Researcher: The site on our target, an NAD(P)-binding domain-containing protein from Mucoromycotina, is a helix and nearby loops rich in aromatic and aliphatic side chains. How does a binder cover such a greasy, uneven surface without crowding it or leaving buried polar groups unpaired?

The target is: MKLLIFGATGPTGLEITRKALSEGHQVNVMVRSPDKLHDDIKGKVNVFHGDLTDESTMLSSMDGVHAVISALGPLVGRHPAGLPVTNGYRLMMDCMRQKGIRRLLALSTPSVADKENDRWSFWTALGPYAVMPFHNSYKDIVAAGELIQKQNDIDWTLYRVGSLQNSDNETGKLKANYAGDAGVFIYRKDIAKFCIDEVVANNWVHKLPILSSS

The starting minibinder, 92 residues long, is: MKETLEEKVDELIDSFKYSGDYSKVAEAALKVLKENNYTDPKEVADEFAKAIVKYFEAILDSDDGDDDDDLVKFAKMVFKIIEILEKYFKNR

Backbone model:
Amino acid sequence: MKLLIFGATGPTGLEITRKALSEGHQVNVMVRSPDKLHDDIKGKVNVFHGDLTDESTMLSSMDGVHAVISALGPLVGRHPAGLPVTNGYRLMMDCMRQKGIRRLLALSTPSVADKENDRWSFWTALGPYAVMPFHNSYKDIVAAGELIQKQNDIDWTLYRVGSLQNSDNETGKLKANYAGDAGVFIYRKDIAKFCIDEVVANNWVHKLPILSSS
Amino acid sequence: MKETLEEKVDELIDSFKYSGDYSKVAEAALKVLKENNYTDPKEVADEFAKAIVKYFEAILDSDDGDDDDDLVKFAKMVFKIIEILEKYFKNR
Repeated sequence: MKLLIFGATGPTGLEITRKALSEGHQVNVMVRSPDKLHDDIKGKVNVFHGDLTDESTMLSSMDGVHAVISALGPLVGRHPAGLPVTNGYRLMMDCMRQKGIRRLLALSTPSVADKENDRWSFWTALGPYAVMPFHNSYKDIVAAGELIQKQNDIDWTLYRVGSLQNSDNETGKLKANYAGDAGVFIYRKDIAKFCIDEVVANNWVHKLPILSSS
Repeated sequence: MKETLEEKVDELIDSFKYSGDYSKVAEAALKVLKENNYTDPKEVADEFAKAIVKYFEAILDSDDGDDDDDLVKFAKMVFKIIEILEKYFKNR
């Protein structure tokens, strides 16, 4: 497939990009800072330089693309007010519509509840407090989740992750579940495995699986 | 007089500020749970939520709270608490 990846300069997006390339996919990345791309992917992807407000570059990055995978999520550190990620998703989905792209995998958190399938757990009760220090990021990711879920004409999946494990080289037994059955920790390579498997399998269209590694 | 669940949870959360070591926090949390044989997971979650908010407010008021490192440590602490509570009540 030809995939467009957002967030490829971050550690999760890097692992998604590596996995996509290793499985023979063509990869476009849209990045604000191309110089931050890791050397092992830099010459292997098509780079589109722009931010989430740049409609013309975003449209160009979508030429011939089959699916969009976003690793845009809570930022460690300072996140601007004004919901820049939510606004970015709004533009992204508008551009997808113009290019006839329906498939979106978007990174989310358990703070975005699945009211239908989540059961009470310590995860749902306490998880929101983990992201409380990241005020603007928390507000933005919740707003983005609400926005995306309203889009019936986009084949979205909101893959929810909690605590990332420290080792970039580790994998575990990946699970995709709902609150009540899901674990808390996830390896970045297992997130990448989920995304690249799911973009082909389409098992979680219009669903919000929580990803965990055991 | 026995300590209340709230008091025990408050002491546990406060100890994280001085330790910063997740393994020590995990051991202390597990000890509190085992010694007191708590049976209502929703009550336990409510008391941990109160203590977590209280600790976060103390971080915000602290001049020593470096923004990014202390906030990341806080998030990791909360996730570790969730893990311990899930394991304890899953095995009961």

Modeller: It meets the site with its helices 3 and 4. All structures and effects on binding here are computed estimates, untested by experiment.

Researcher: The first round is V72I, in helix 4, where the binder's valine only grazes target V76 and F134. Is the variant predicted to bind more strongly or more weakly than the start?

Modeller: Neither, about on par. Isoleucine does settle against target V76, but that contact seems to count for little. The start remains the best design so far.

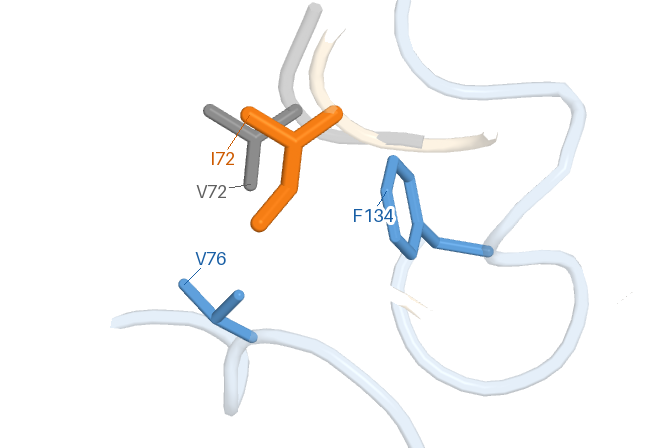
Binder swap V72I beside target V76 and F134, with the old side chain gray, the new one orange and target residues blue. In every panel, a dashed line is a polar contact in that particular model; the text goes by what most predictions agree on, which may be fewer bonds.

Researcher: Next, D67K with I82W, both in helix 4. Binder D67 forms a salt bridge with target R78, and I82 lies against target F122, W123, L126 and V184. Does predicted binding match, exceed or fall short of the start's?

Modeller: It matches, so neither swap is kept. Lysine loses the salt bridge, while tryptophan reaches target P110 and G127 and leaves L126. Nearby packing shifts, and binder E86 loses its hydrogen bond to the backbone of target F122. Gains and losses may cancel.

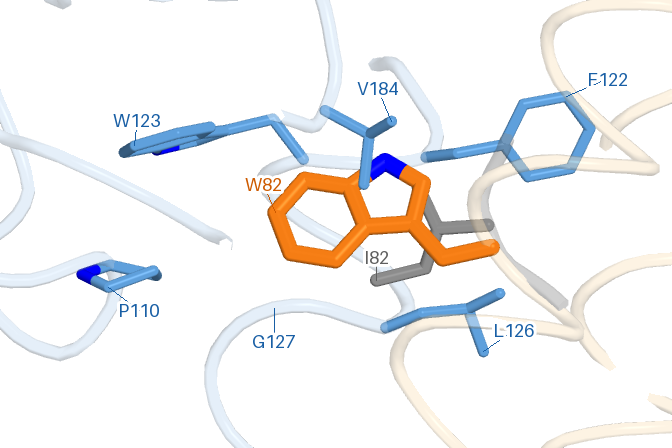
Binder swap I82W with target P110, F122, W123, L126, G127 and V184.

Researcher: Now P41Y, F74Y and V78I together. Binder P41, in helix 3, touches target W120 and F122. In helix 4, F74 touches target M132 and P133, and V78 touches target Y129 and A130. Is modelled binding tighter or looser?

Modeller: Neither, and the start stays. Binder Y41 keeps the same partners and I78 adds target L126, but Y74 and the unchanged binder F56 both come away from target M132. The added bulk appears merely to redistribute the packing.

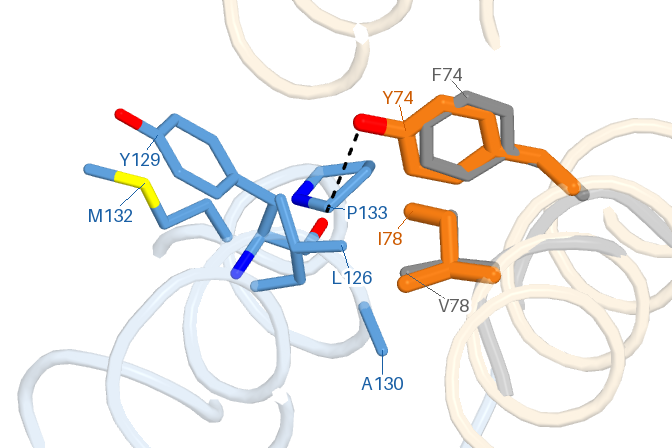
Binder swaps V78I and F74Y with target L126, Y129, A130, M132 and P133.

Researcher: What does F74Y alone do, adding a hydroxyl to the binder ring that rests on target M132 and P133?

Modeller: Nothing notable. Predicted binding holds steady, so F74 stays. Tyrosine hydrogen-bonds to the backbone of target Y129 and contacts Y129, A130 and P133, but leaves M132. The bond may only repay the cost of taking the hydroxyl out of water.

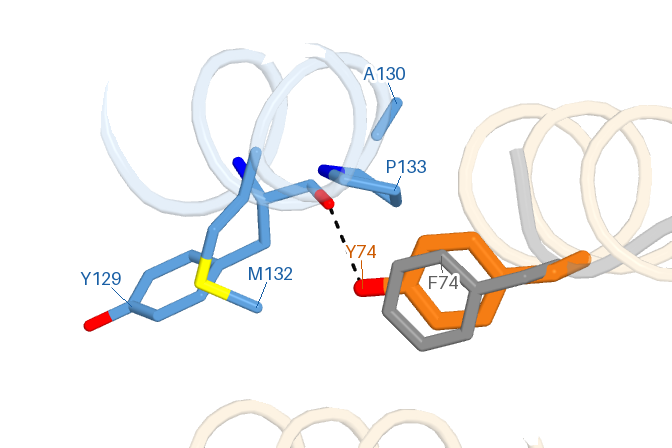
Binder swap F74Y with target Y129, A130, M132 and P133.

Researcher: Would V72F improve our design, putting a ring where the binder's valine brushes target V76 and F134?

Modeller: No, it is predicted to be a lateral change and is set aside. Phenylalanine rests on target V76 as isoleucine did, suggesting that this loop offers little reward for extra hydrophobic surface.

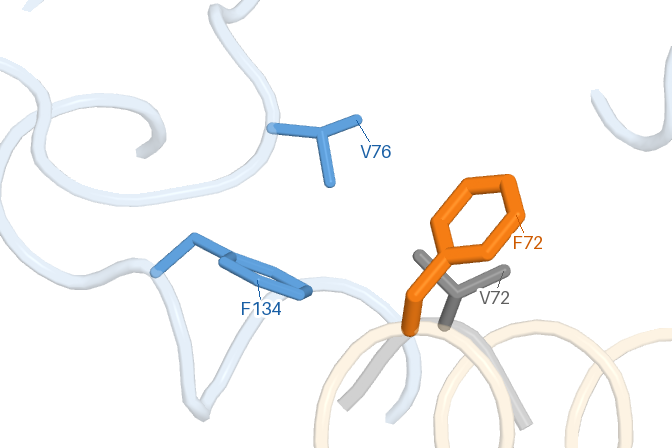
Binder swap V72F near target V76 and F134.

Researcher: Consider I52W in helix 3 with A75P and E86A in helix 4. Binder I52 touches target Y129, A75 skims target A130 and F134, and E86 lies against target F122, hydrogen-bonding to its backbone. Stronger or weaker?

Modeller: Weaker in the prediction, so all are dropped. Tryptophan adds target L126 and proline presses on A130 and F134, but binder A86 loses the hydrogen bond and hardly reaches target F122. Binder F74 and V78 also lose target M132 and Y129, respectively. Proline lacks the amide hydrogen that a helix uses and may disturb helix 4, though no swap can be blamed individually.

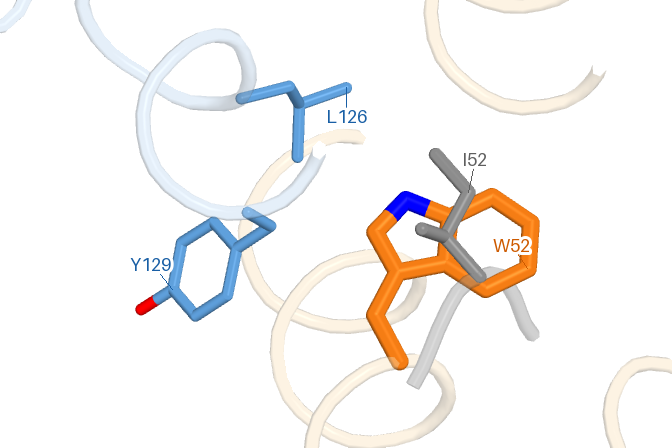
Binder swap I52W beside target L126 and Y129.

Researcher: F74L removes the binder's ring from target M132 and P133. Does it retain, exceed or fall short of the start's binding?

Modeller: It is predicted to retain it, and is not adopted. Leucine holds target P133 without M132, while binder V78 picks up target L126. An aromatic ring seems dispensable here in this design.

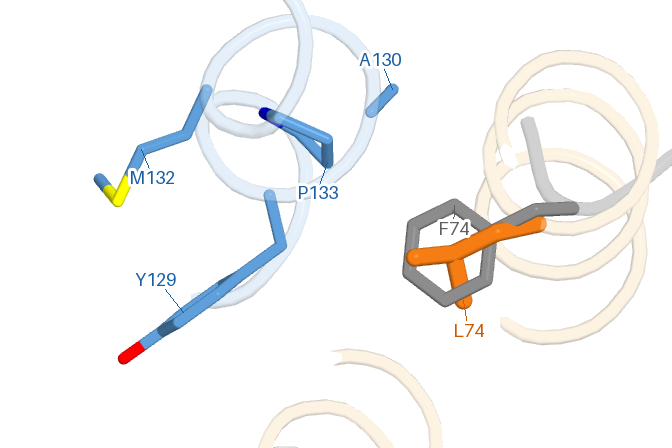
Binder swap F74L with target Y129, A130, M132 and P133.

Researcher: And V72L, replacing that binder valine at the fringe of target V76 and F134? Tighter or looser than the start?

Modeller: Neither. Computed affinity is about the same, and valine stays. Leucine only grazes target F134. With isoleucine and phenylalanine also neutral, the position looks peripheral.

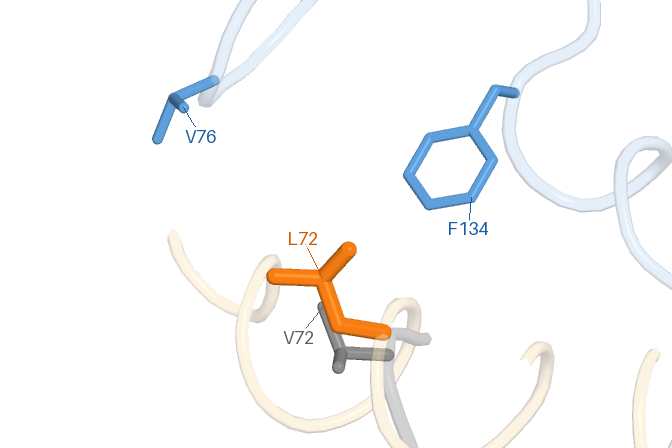
Binder swap V72L near target V76 and F134.

Researcher: Binder E83, in helix 4, makes only glancing contact with target V184 and F185. What does E83D do to binding?

Modeller: It strengthens predicted binding, giving a new best design so far. Aspartate keeps the charge, is a methylene shorter, and nestles against target V184 and F185. Since those partners are nonpolar, the likely reason is a neater fit by a less flexible side chain.

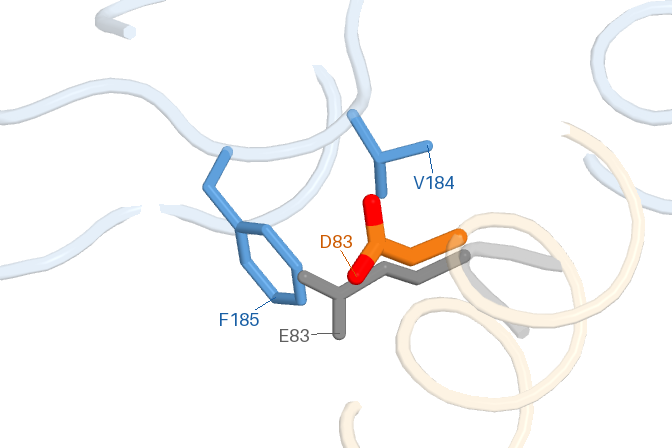
Binder swap E83D beside target V184 and F185.

Researcher: On top of E83D come L60R, L71A and L85A. Binder L60, in helix 3, has no lasting target contact. In helix 4, L71 touches target P133 and F134, and L85 touches target F122. Would this variant improve our design?

Modeller: Yes, a predicted improvement, and all three carry forward. The alanines keep the leucines' partners, and arginine stays clear of the target. Binder V44 now meets target F122, binder F79 meets target P110, and binder I82 regains target W123. Smaller side chains may let the helices seat closer, but the swaps' separate contributions are unknown.

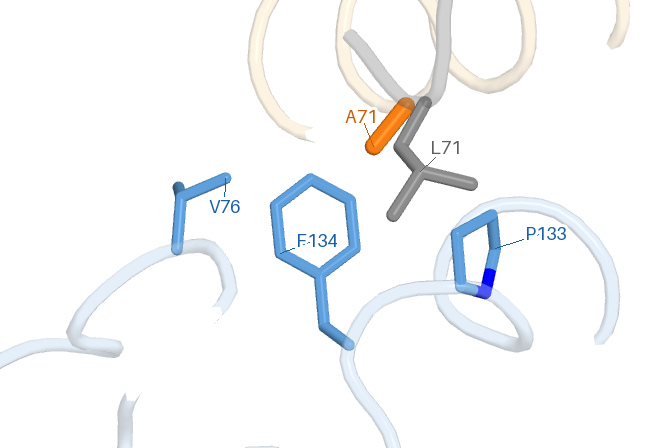
Binder swap L71A with target V76, P133 and F134.

Researcher: The next round pairs A75Q and E86Q in helix 4. Binder A75 now rests on target A130, and E86 still contacts target F122 and bonds to its backbone. Stronger or weaker than the best design so far?

Modeller: Stronger, as modelled, and both are kept. Binder Q75 hydrogen-bonds to the backbone of target A130 and lies against A130 and F134. Binder Q86 stays on target F122 without the hydrogen bond. Glutamine's reach and donor amide at position 75 could explain the gain, although neither swap appears alone.

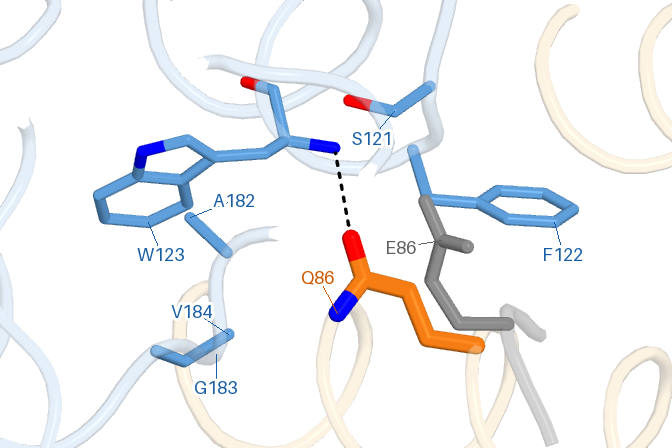
Binder swap E86Q with target S121, F122, W123, A182, G183 and V184.

Researcher: Binder F56, in helix 3, covers target M132 and P133. Does F56L match, exceed or fall short of the new best design so far?

Modeller: Its predicted binding falls short, so F56 stays. Leucine keeps target P133 but loses M132, and binder V78 comes off target Y129. A new hydrogen bond from binder D68 to the backbone of target G77 apparently cannot make up for the ring's coverage.

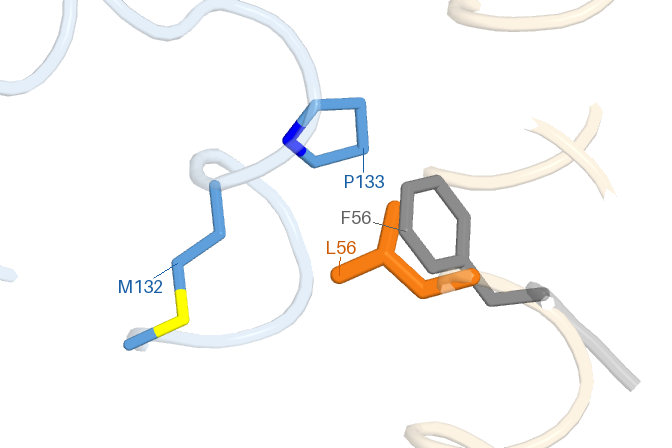
Binder swap F56L beside target M132 and P133.

Researcher: Take F56Y, A71N and I82P together. Binder F56 touches target M132 and P133, A71 touches target P133 and F134, and I82 sits among target F122, W123, L126 and V184. Tighter or looser?

Modeller: Far looser in the prediction, and none is kept. Tyrosine and asparagine preserve their predecessors' partners, but proline loses target V184. Binder F79 loses target G162 and V184, and binder V78 loses target Y129. Proline plausibly distorts helix 4 at the heart of the interface, though the added polar groups may cost something too.

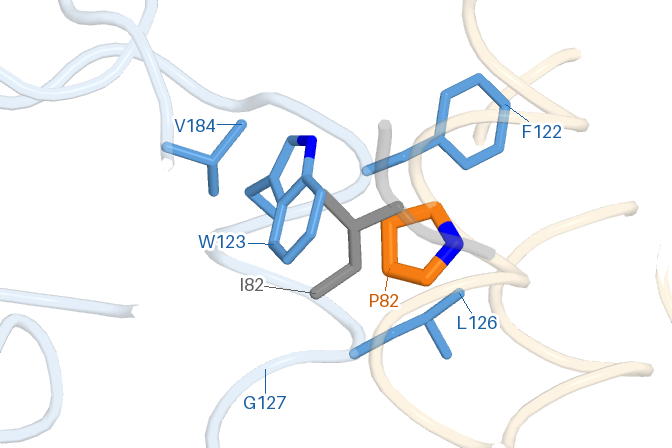
Binder swap I82P with target F122, W123, L126, G127 and V184.

Researcher: Binder F74 still lies on target M132 and P133. What does F74I do?

Modeller: It weakens predicted binding and is dropped. Isoleucine loses both partners and only brushes target Y129. Tyrosine and leucine, tolerated in the starting design, both kept target P133, so that may be the contact that matters. Isoleucine branches next to the backbone, which could limit its reach, though the surrounding binder has also changed since those rounds.

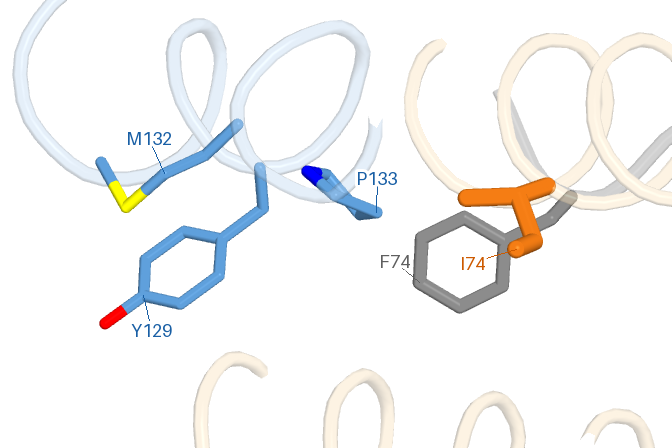
Binder swap F74I with target Y129, M132 and P133.

Researcher: Binder A85 sits against target F122. Would A85M improve on the best design so far?

Modeller: No, it is a predicted setback, and alanine stays. Methionine touches the same residue without gaining a partner, while binder V78 loses target Y129. A long side chain may prop helix 4 away, consistent with the earlier gain in the round that included L85A.

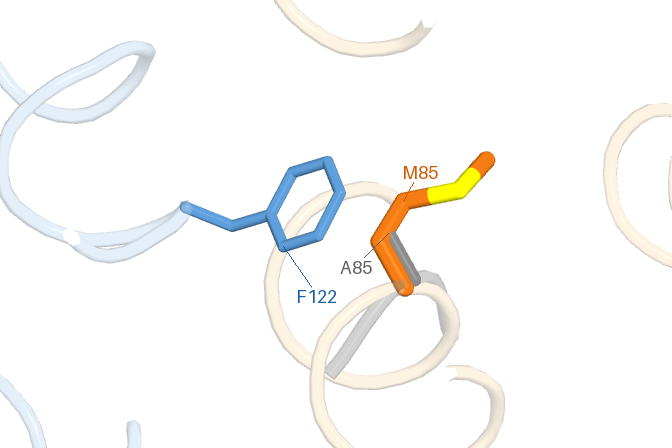
Binder swap A85M beside target F122.

Researcher: In helix 3, binder A45 contacts target W120 and F122. Is the A45I variant a stronger or weaker binder?

Modeller: Weaker by prediction, so A45 remains. Isoleucine keeps both partners and adds target A125 and L126, so the contacts do not explain the loss. Crowding or isoleucine's lower helix propensity might.

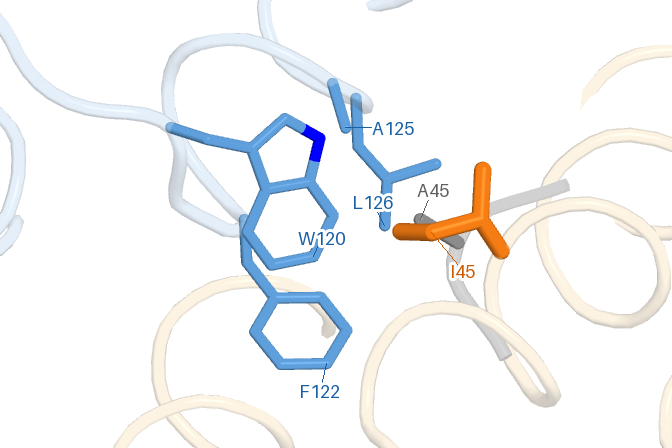
Binder swap A45I with target W120, F122, A125 and L126.

Researcher: Which design comes out best overall?

Modeller: The one carrying L60R, L71A, A75Q, E83D, L85A and E86Q. It is predicted to bind far better than the start, with a confidently modelled interface.

Its sequence is: MKETLEEKVDELIDSFKYSGDYSKVAEAALKVLKENNYTDPKEVADEFAKAIVKYFEAIRDSDDGDDDDDAVKFQKMVFKIIDIAQKYFKNR

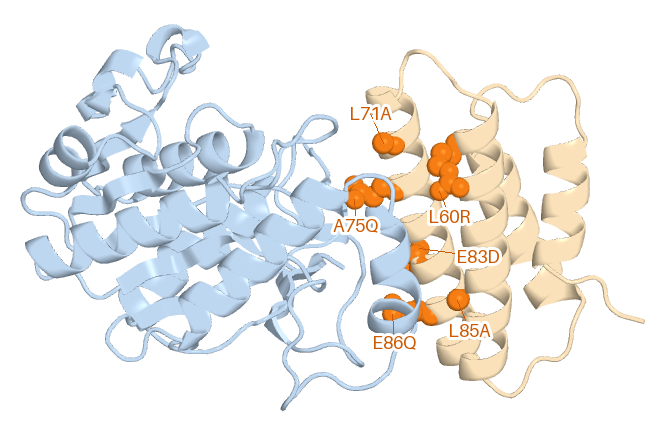
The whole final complex, with the target pale blue, the binder pale orange and side chains that differ from the start as orange spheres.

Researcher: What does this target want from a binder?

Modeller: The predictions favor a largely hydrophobic face on two helices. On binder helix 3, P41 and A45 meet target W120 and F122, the aliphatic A49, I52 and V53 meet target Y129, and the ring of F56 covers target M132 and P133. On binder helix 4, V78, F79 and I82 supply nonpolar bulk against the target's helix and V184, and F89 adds a ring against target F122. Binder position 74 seems to need a side chain that reaches target P133.

Around that core, they favor alanine at binder positions 45 and 85, and aspartate over glutamate at 83. Alanine at 71 and a glutamine at 75 that bonds to the target's backbone also fit, though, like R60 and Q86, they gained only in combination.

They argue against proline within helix 4, which appeared only in losing combinations, and against extra bulk at 45 or 85, leucine at 56 and isoleucine at 74. Enlarging binder position 72 earns nothing. Overall, they favor side chains that seem to let the helices sit close, since added contacts alone often bring no predicted gain.